The target was a YopX protein domain-containing protein from Bacteroidales.

Target sequence: MKIESIKFKAKRLDGKGWAIGDLLHSYENGAIIVPIEGGGAFSVDPSTVCQFTGLKDCKGNELYEHDVIKNYPFIPSEIVWSEELSGYYLTYANGKIYEKPLGHYLSLGKFIAVGNKFDKEK

Starting nanobody, numbered sequentially along the chain: QVQLQESGGGLVQAGGSLRLSCVASGRISSAALMVWFRQAPGKERKFVAAIRLSRIYYAESVKGRFTISRDNAKNTVHLQMNSLKPEDTAVYYCHSHDYIRGEYYWGKGTQVTVSS

Modelled complex:
Amino acid sequence: MKIESIKFKAKRLDGKGWAIGDLLHSYENGAIIVPIEGGGAFSVDPSTVCQFTGLKDCKGNELYEHDVIKNYPFIPSEIVWSEELSGYYLTYANGKIYEKPLGHYLSLGKFIAVGNKFDKEK
Amino acid sequence: QVQLQESGGGLVQAGGSLRLSCVASGRISSAALMVWFRQAPGKERKFVAAIRLSRIYYAESVKGRFTISRDNAKNTVHLQMNSLKPEDTAVYYCHSHDYIRGEYYWGKGTQVTVSS
């Protein structure tokens, strides 16, 4: 992934949803996202930090780590990082990863983002 | 080890201008996020402005008055502060945040004091 494409999203601590942008790991102040859209800097829940995969769904939505994507009529699948395989992969319902990288399956199906693992986190 | 050194602080009247500089003593990745923070007495450190590649960020309280810039050839980041207000009084810190290489550096700060 190109250095210019590196960005993150995380849940804002003020409860106003997701912030997307550059990430500051502050040892004193927790995690902060400076949003690409502007409006200042937001304190975020560090456990919800998700990196941009560099890929988009079939509607052009940017896909992040732990996003849940769906290819009708199949059940939704979560995007995960595999340390062993150094890449983003889809998961089966039992938690096993798919055989090929995320981009392979995106090229074969019409996946659409339907949520993220952390959408219920406060 | 890289050291960051801020300069350009001082005492100025409200409505005045100051230009802060942050010089790195060693190589900083061109892709590092370079950040200005400020800290008023008894308050937490607050984000002011940041620059990474073509991305530029400002806190809402300084947008339109402050301009961040970066000179990679000189290992320098600047903060041009115009239309200064007493509320801008703080110690200003330069911070280098390279989450790709896991390299993080802080300067020692420079005092900015804006009088009424």

All structures and binding outcomes here were computed, not measured.

When His97Thr/Ile100Leu was applied to the binder's CDR3, predicted binding stayed about flat. His97 had rested on target Leu24 and His25 and hydrogen-bonded to the His25 backbone, whereas threonine only grazed that strand. Leu100 kept target Ile3 but let go of Ile6. New contacts elsewhere, including binder His95 against target Leu24, may have compensated. The starting design remained the reference.

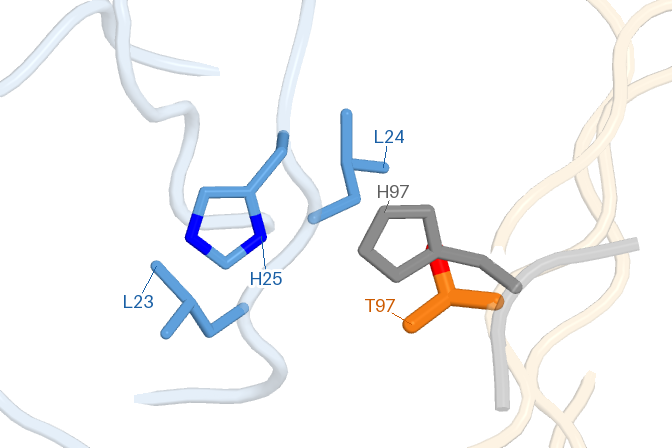
His97Thr beside target Leu23, Leu24 and His25, with the old side chain gray, the new one orange and target residues blue. In every panel, a dashed line is a polar contact in that particular model; some don't hold up in repeat predictions, and the text doesn't count them.

The His97Trp variant lost much of its predicted affinity. With tryptophan replacing the histidine that lay against target Leu24 and His25, no reliable bound pose emerged. The larger ring probably did not fit against the strand.

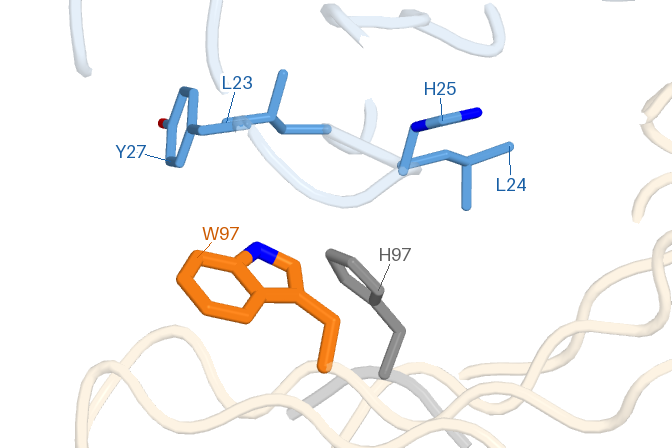
His97Trp near target Leu23, Leu24, His25 and Tyr27.

Leu33Trp/Tyr57Phe went onto the binder; modelled affinity fell far below the reference, and the complex could not be placed with confidence. In CDR1, Leu33 had contacted target Leu24, where tryptophan may have been too bulky. In CDR2, Tyr57 had lain along target Val34, Pro35 and Ile36 and hydrogen-bonded to Asp22, using a hydroxyl that phenylalanine lacks. Either swap could have been responsible.

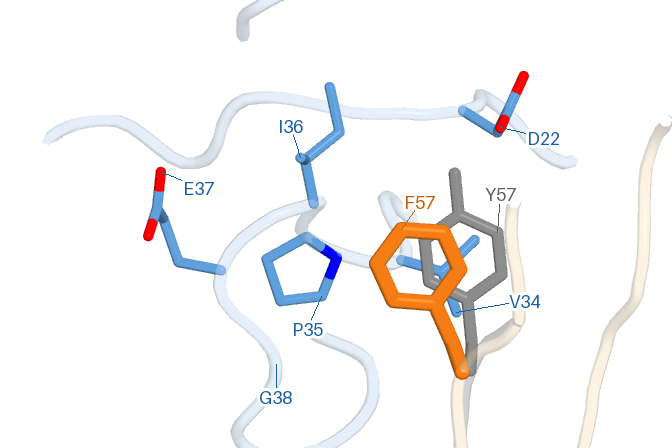
Tyr57Phe laid onto the earlier design's pose, near target Asp22 and Val34 to Gly38.

With Tyr57Asn/Tyr99Pro applied, predicted binding went up. Asn57 gave up the bond to target Asp22 but settled against Val34, Gly38 and Gly40, hydrogen-bonding to the backbone of Pro35 and Gly40. A small amide plausibly suited this glycine-rich loop and its accessible backbone. Tyr99 had contacted target Phe8 and Leu23 and bonded to Asp22, while proline only brushed Ile6. Binder His97 moved its backbone bond from target His25 to Leu23, and binder Arg55 lost its bonds to the target backbone. The swaps were carried forward together as the new reference.

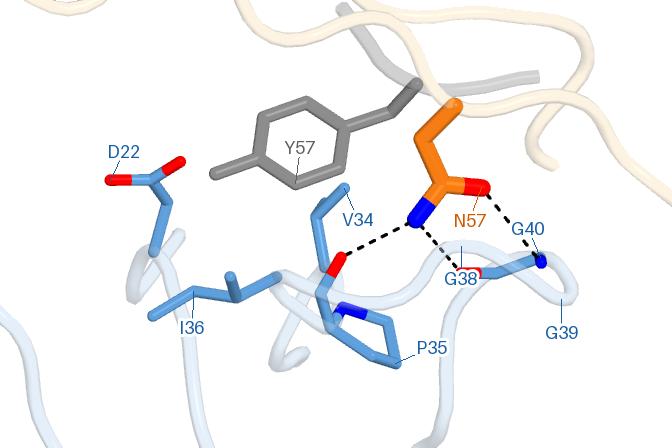
Tyr57Asn near target Asp22, Val34 to Ile36 and Gly38 to Gly40.

The Ala50Val/Ile100Val variant showed a large loss of computed affinity. Val50 in CDR2, like alanine, scarcely reached target Val34. Ile100 had covered target Ile3 and Ile6, but the shorter valine made no lasting contact. Binder Leu53 also left target Glu4, and binder Asn57 left Gly40. Lost hydrophobic cover was a plausible cause, though the swaps were not separated.

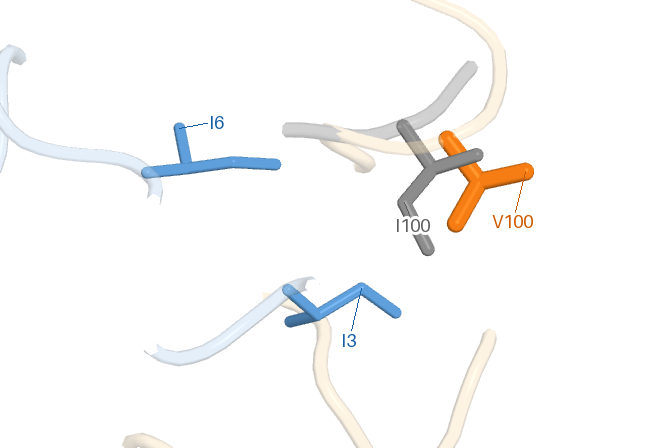
Ile100Val near target Ile3 and Ile6.

Arg55Glu was placed in the binder's CDR2; predicted affinity decreased sharply, and no dependable pose was found. Arg55 had formed a salt bridge with target Asp22 and leaned on Ile36. Reversing its charge likely turned attraction into repulsion.

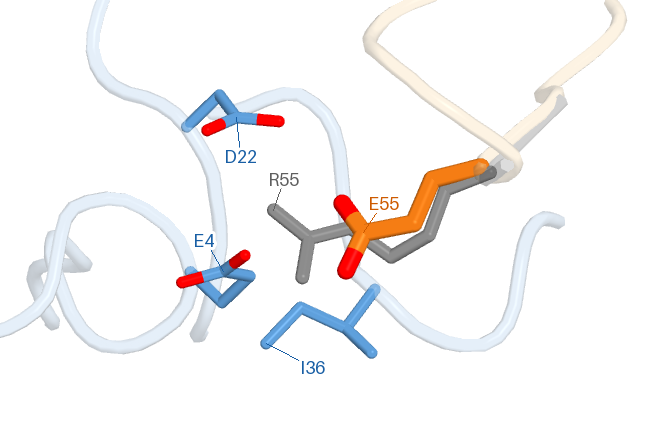
Arg55Glu laid onto the earlier design's pose, near target Glu4, Asp22 and Ile36.

When Leu53Phe/Asn57Phe was applied to CDR2, predicted binding went down steeply, leaving the binder's placement uncertain. Leu53 had sat against target Glu4, and Asn57 had bonded to the backbone of target Pro35 and Gly40. Phenylalanine added bulk at both sites and offered no side-chain hydrogen bonds, either of which may have hurt.

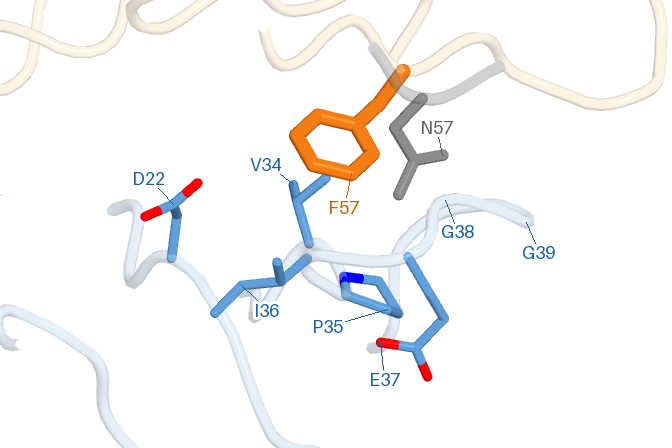
Asn57Phe near target Asp22 and Val34 to Gly39.

The Asn57Asp/Tyr58Phe variant was predicted to lose affinity heavily and gave no credible complex. Aspartate replaced the amide that had engaged the target's loop with a negative charge, not far from target Asp22. Binder Tyr58 had bonded to target Gly40 backbone to backbone, which phenylalanine could also do, so suspicion fell mainly on the aspartate, without proof.

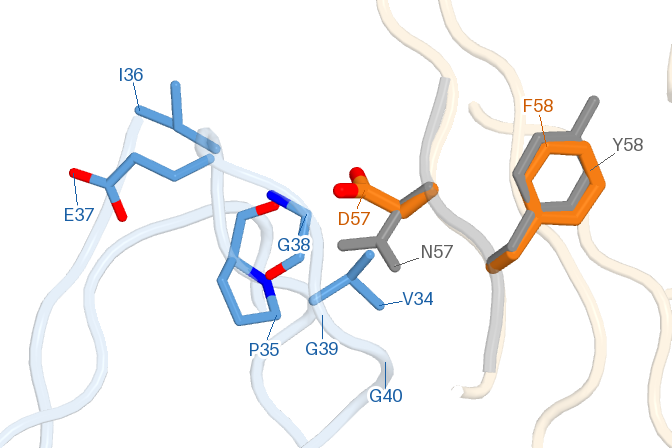
Asn57Asp/Tyr58Phe laid onto the earlier design's pose, near target Val34 to Gly40.

Arg52Asn/Tyr58Phe went into CDR2; modelled affinity dropped far below the reference, again without a trustworthy pose. Arg52 had linked two parts of the target, salt-bridging Asp22 and hydrogen-bonding to the Ile3 backbone. A short, neutral asparagine probably could not do that job, although a cost from Phe58 could not be excluded.

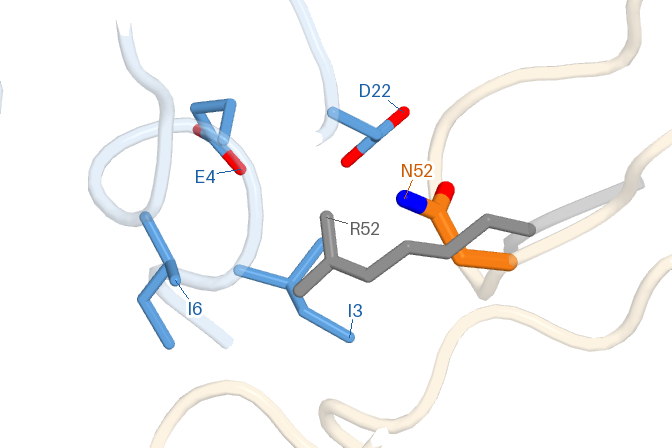
Arg52Asn near target Ile3, Glu4, Ile6 and Asp22.

With Ala31Asp/Asn57Tyr on the binder, predicted binding went far down and the pose was unresolved. Ala31 in CDR1 had touched target Ile3, an unwelcoming neighbor for a carboxylate. Tyrosine displaced the loop-binding amide at 57, but it had been accommodated in the starting design, which suggested that Asp31 shared the blame.

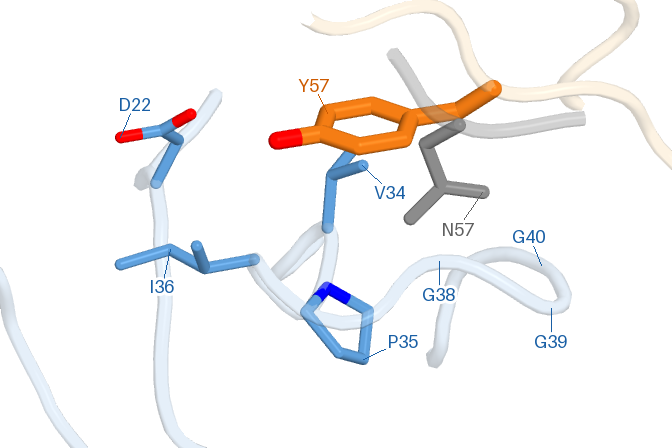
Asn57Tyr near target Asp22, Val34 to Ile36 and Gly38 to Gly40.

The Ala50Ile variant lost predicted affinity. Isoleucine pressed against target Leu24 and Val34, where alanine had only skimmed Val34. However, binder Arg52, Tyr58 and His97 lost their bonds to the backbone of target Ile3, Gly40 and Leu23, respectively. The extra bulk seemed to prop the surfaces apart.

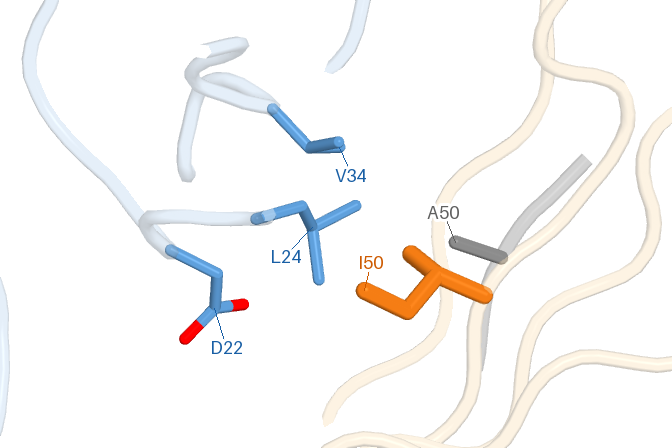
Ala50Ile near target Asp22, Leu24 and Val34.

Leu33Ile/Tyr58Ala was introduced; computed affinity increased relative to the reference. Ile33 kept leucine's contacts with target Asp22 and Leu24 and added Val34, perhaps because its branching better matched the hydrophobic patch. Ala58 preserved the backbone bond to target Gly40, which evidently needed no ring. Binder Arg52 also nestled against target Asp22. Neither swap could be credited alone, and the pair became the new reference.

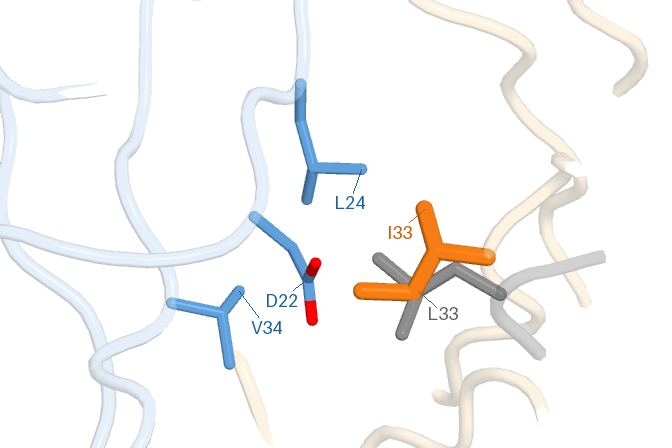
Leu33Ile near target Asp22, Leu24 and Val34.

When Pro99Tyr restored the original CDR3 residue, predicted binding went down. Proline had held no consistent contact, while tyrosine reached target Phe8 and Leu23, and binder Trp106 gained target Glu28. Yet binder His97 lost its bond to the target Leu23 backbone. That bond had appeared when proline first came in, so proline may have helped by shaping the loop.

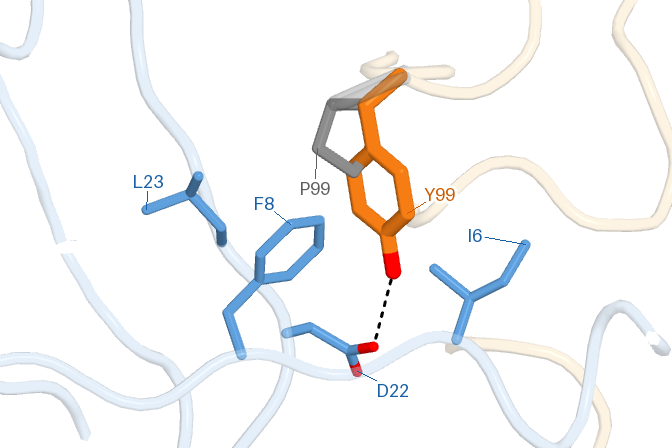
Pro99Tyr near target Ile6, Phe8, Asp22 and Leu23.

The Asn57Arg variant gained predicted affinity. Arginine kept the contact with target Val34 and the bond to the Pro35 backbone, gave up Gly38 and Gly40, and formed a salt bridge with Asp22. Binder Ile33 slipped off target Val34, but the added charge pairing apparently outweighed these losses. This variant became the reference.

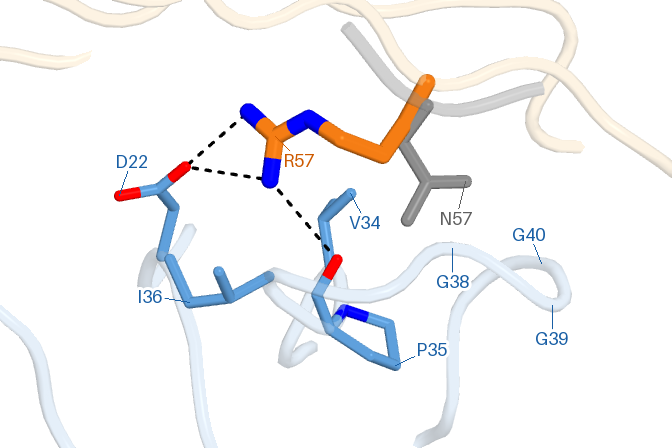
Asn57Arg near target Asp22, Val34 to Ile36 and Gly38 to Gly40.

Leu53Arg went onto the binder; modelled affinity decreased greatly. Leucine had lain against target Ile3 and Glu4, whereas arginine kept only Ile3 and made no salt bridge with Glu4. The pose shifted, bringing binder Arg45 onto target Tyr27 while breaking the bridge from binder Arg55 to target Asp22 and the bond from binder His97 to the target His25 backbone. Another positive charge may have crowded an already arginine-rich CDR2.

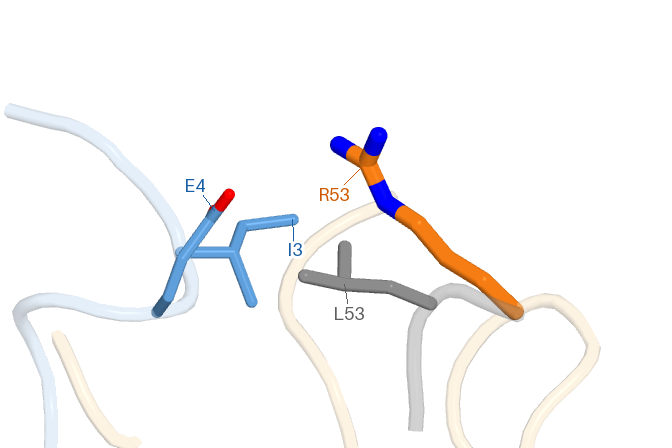
Leu53Arg near target Ile3 and Glu4.

With Ser30Arg/Val35Pro applied to CDR1, predicted binding went down by a wide margin. Arg30 only brushed target Ile3 and Glu4, little more than serine had, and Pro35 of the binder contacted target Leu24 as valine had. Despite some new contacts elsewhere, binder Arg52 lost its salt bridge to target Asp22, and binder Arg55 left target Ile36. Proline may have distorted the strand supporting these residues, but the local contacts did not explain the drop.

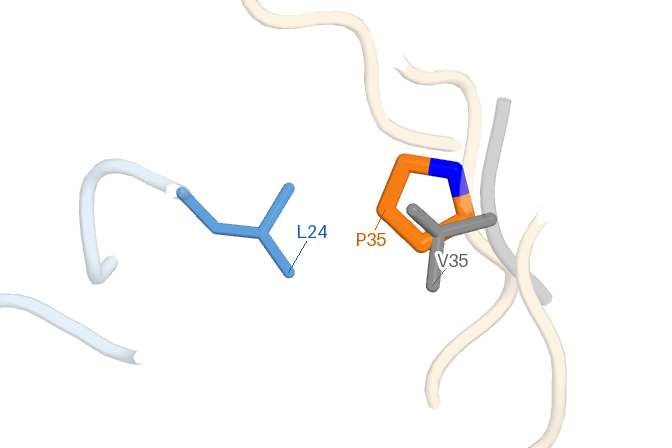
Val35Pro beside target Leu24.

The best design carried Leu33Ile/Tyr57Arg/Tyr58Ala/Tyr99Pro. It was predicted to bind far better than the starting nanobody, with a confidently modelled interface.

Final sequence: QVQLQESGGGLVQAGGSLRLSCVASGRISSAAIMVWFRQAPGKERKFVAAIRLSRIRAAESVKGRFTISRDNAKNTVHLQMNSLKPEDTAVYYCHSHDPIRGEYYWGKGTQVTVSS

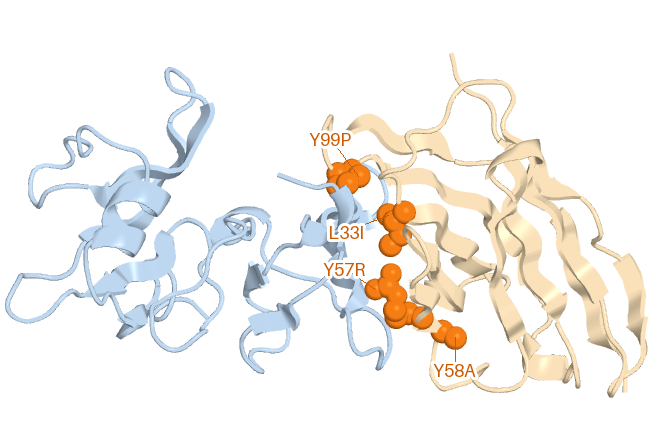
The final complex, with the target pale blue, the binder pale orange and side chains that differ from the start as orange spheres.

Overall, the predictions favored positive charge around target Asp22, supplied by binder Arg52, Arg55 and Arg57. They also favored hydrophobic cover for the target's Leu24, Ile32 and Val34, from binder Ile33, Val35, Phe37 and Phe47, and for its Ile3 and Ile6, from binder Ala31, Leu53 and Ile100. Binder His97 held the target backbone at Leu23 and His25, apparently helped by Pro99, while binder Tyr104 and Trp106 lined the target's Ser26 to Asn29 stretch. Alanine was preferred at binder position 50 and sufficed at 58.

The predictions disfavored glutamate at binder position 55, tryptophan at 97, arginine at 53 and extra bulk at 50. Less certainly, since they came in pairs, they argued against aspartate at 31 or 57, tryptophan at 33, proline at 35, asparagine at 52, phenylalanine at 53 or 57, and valine at 100. Added packing did not pay when it cost hydrogen bonds to the target backbone.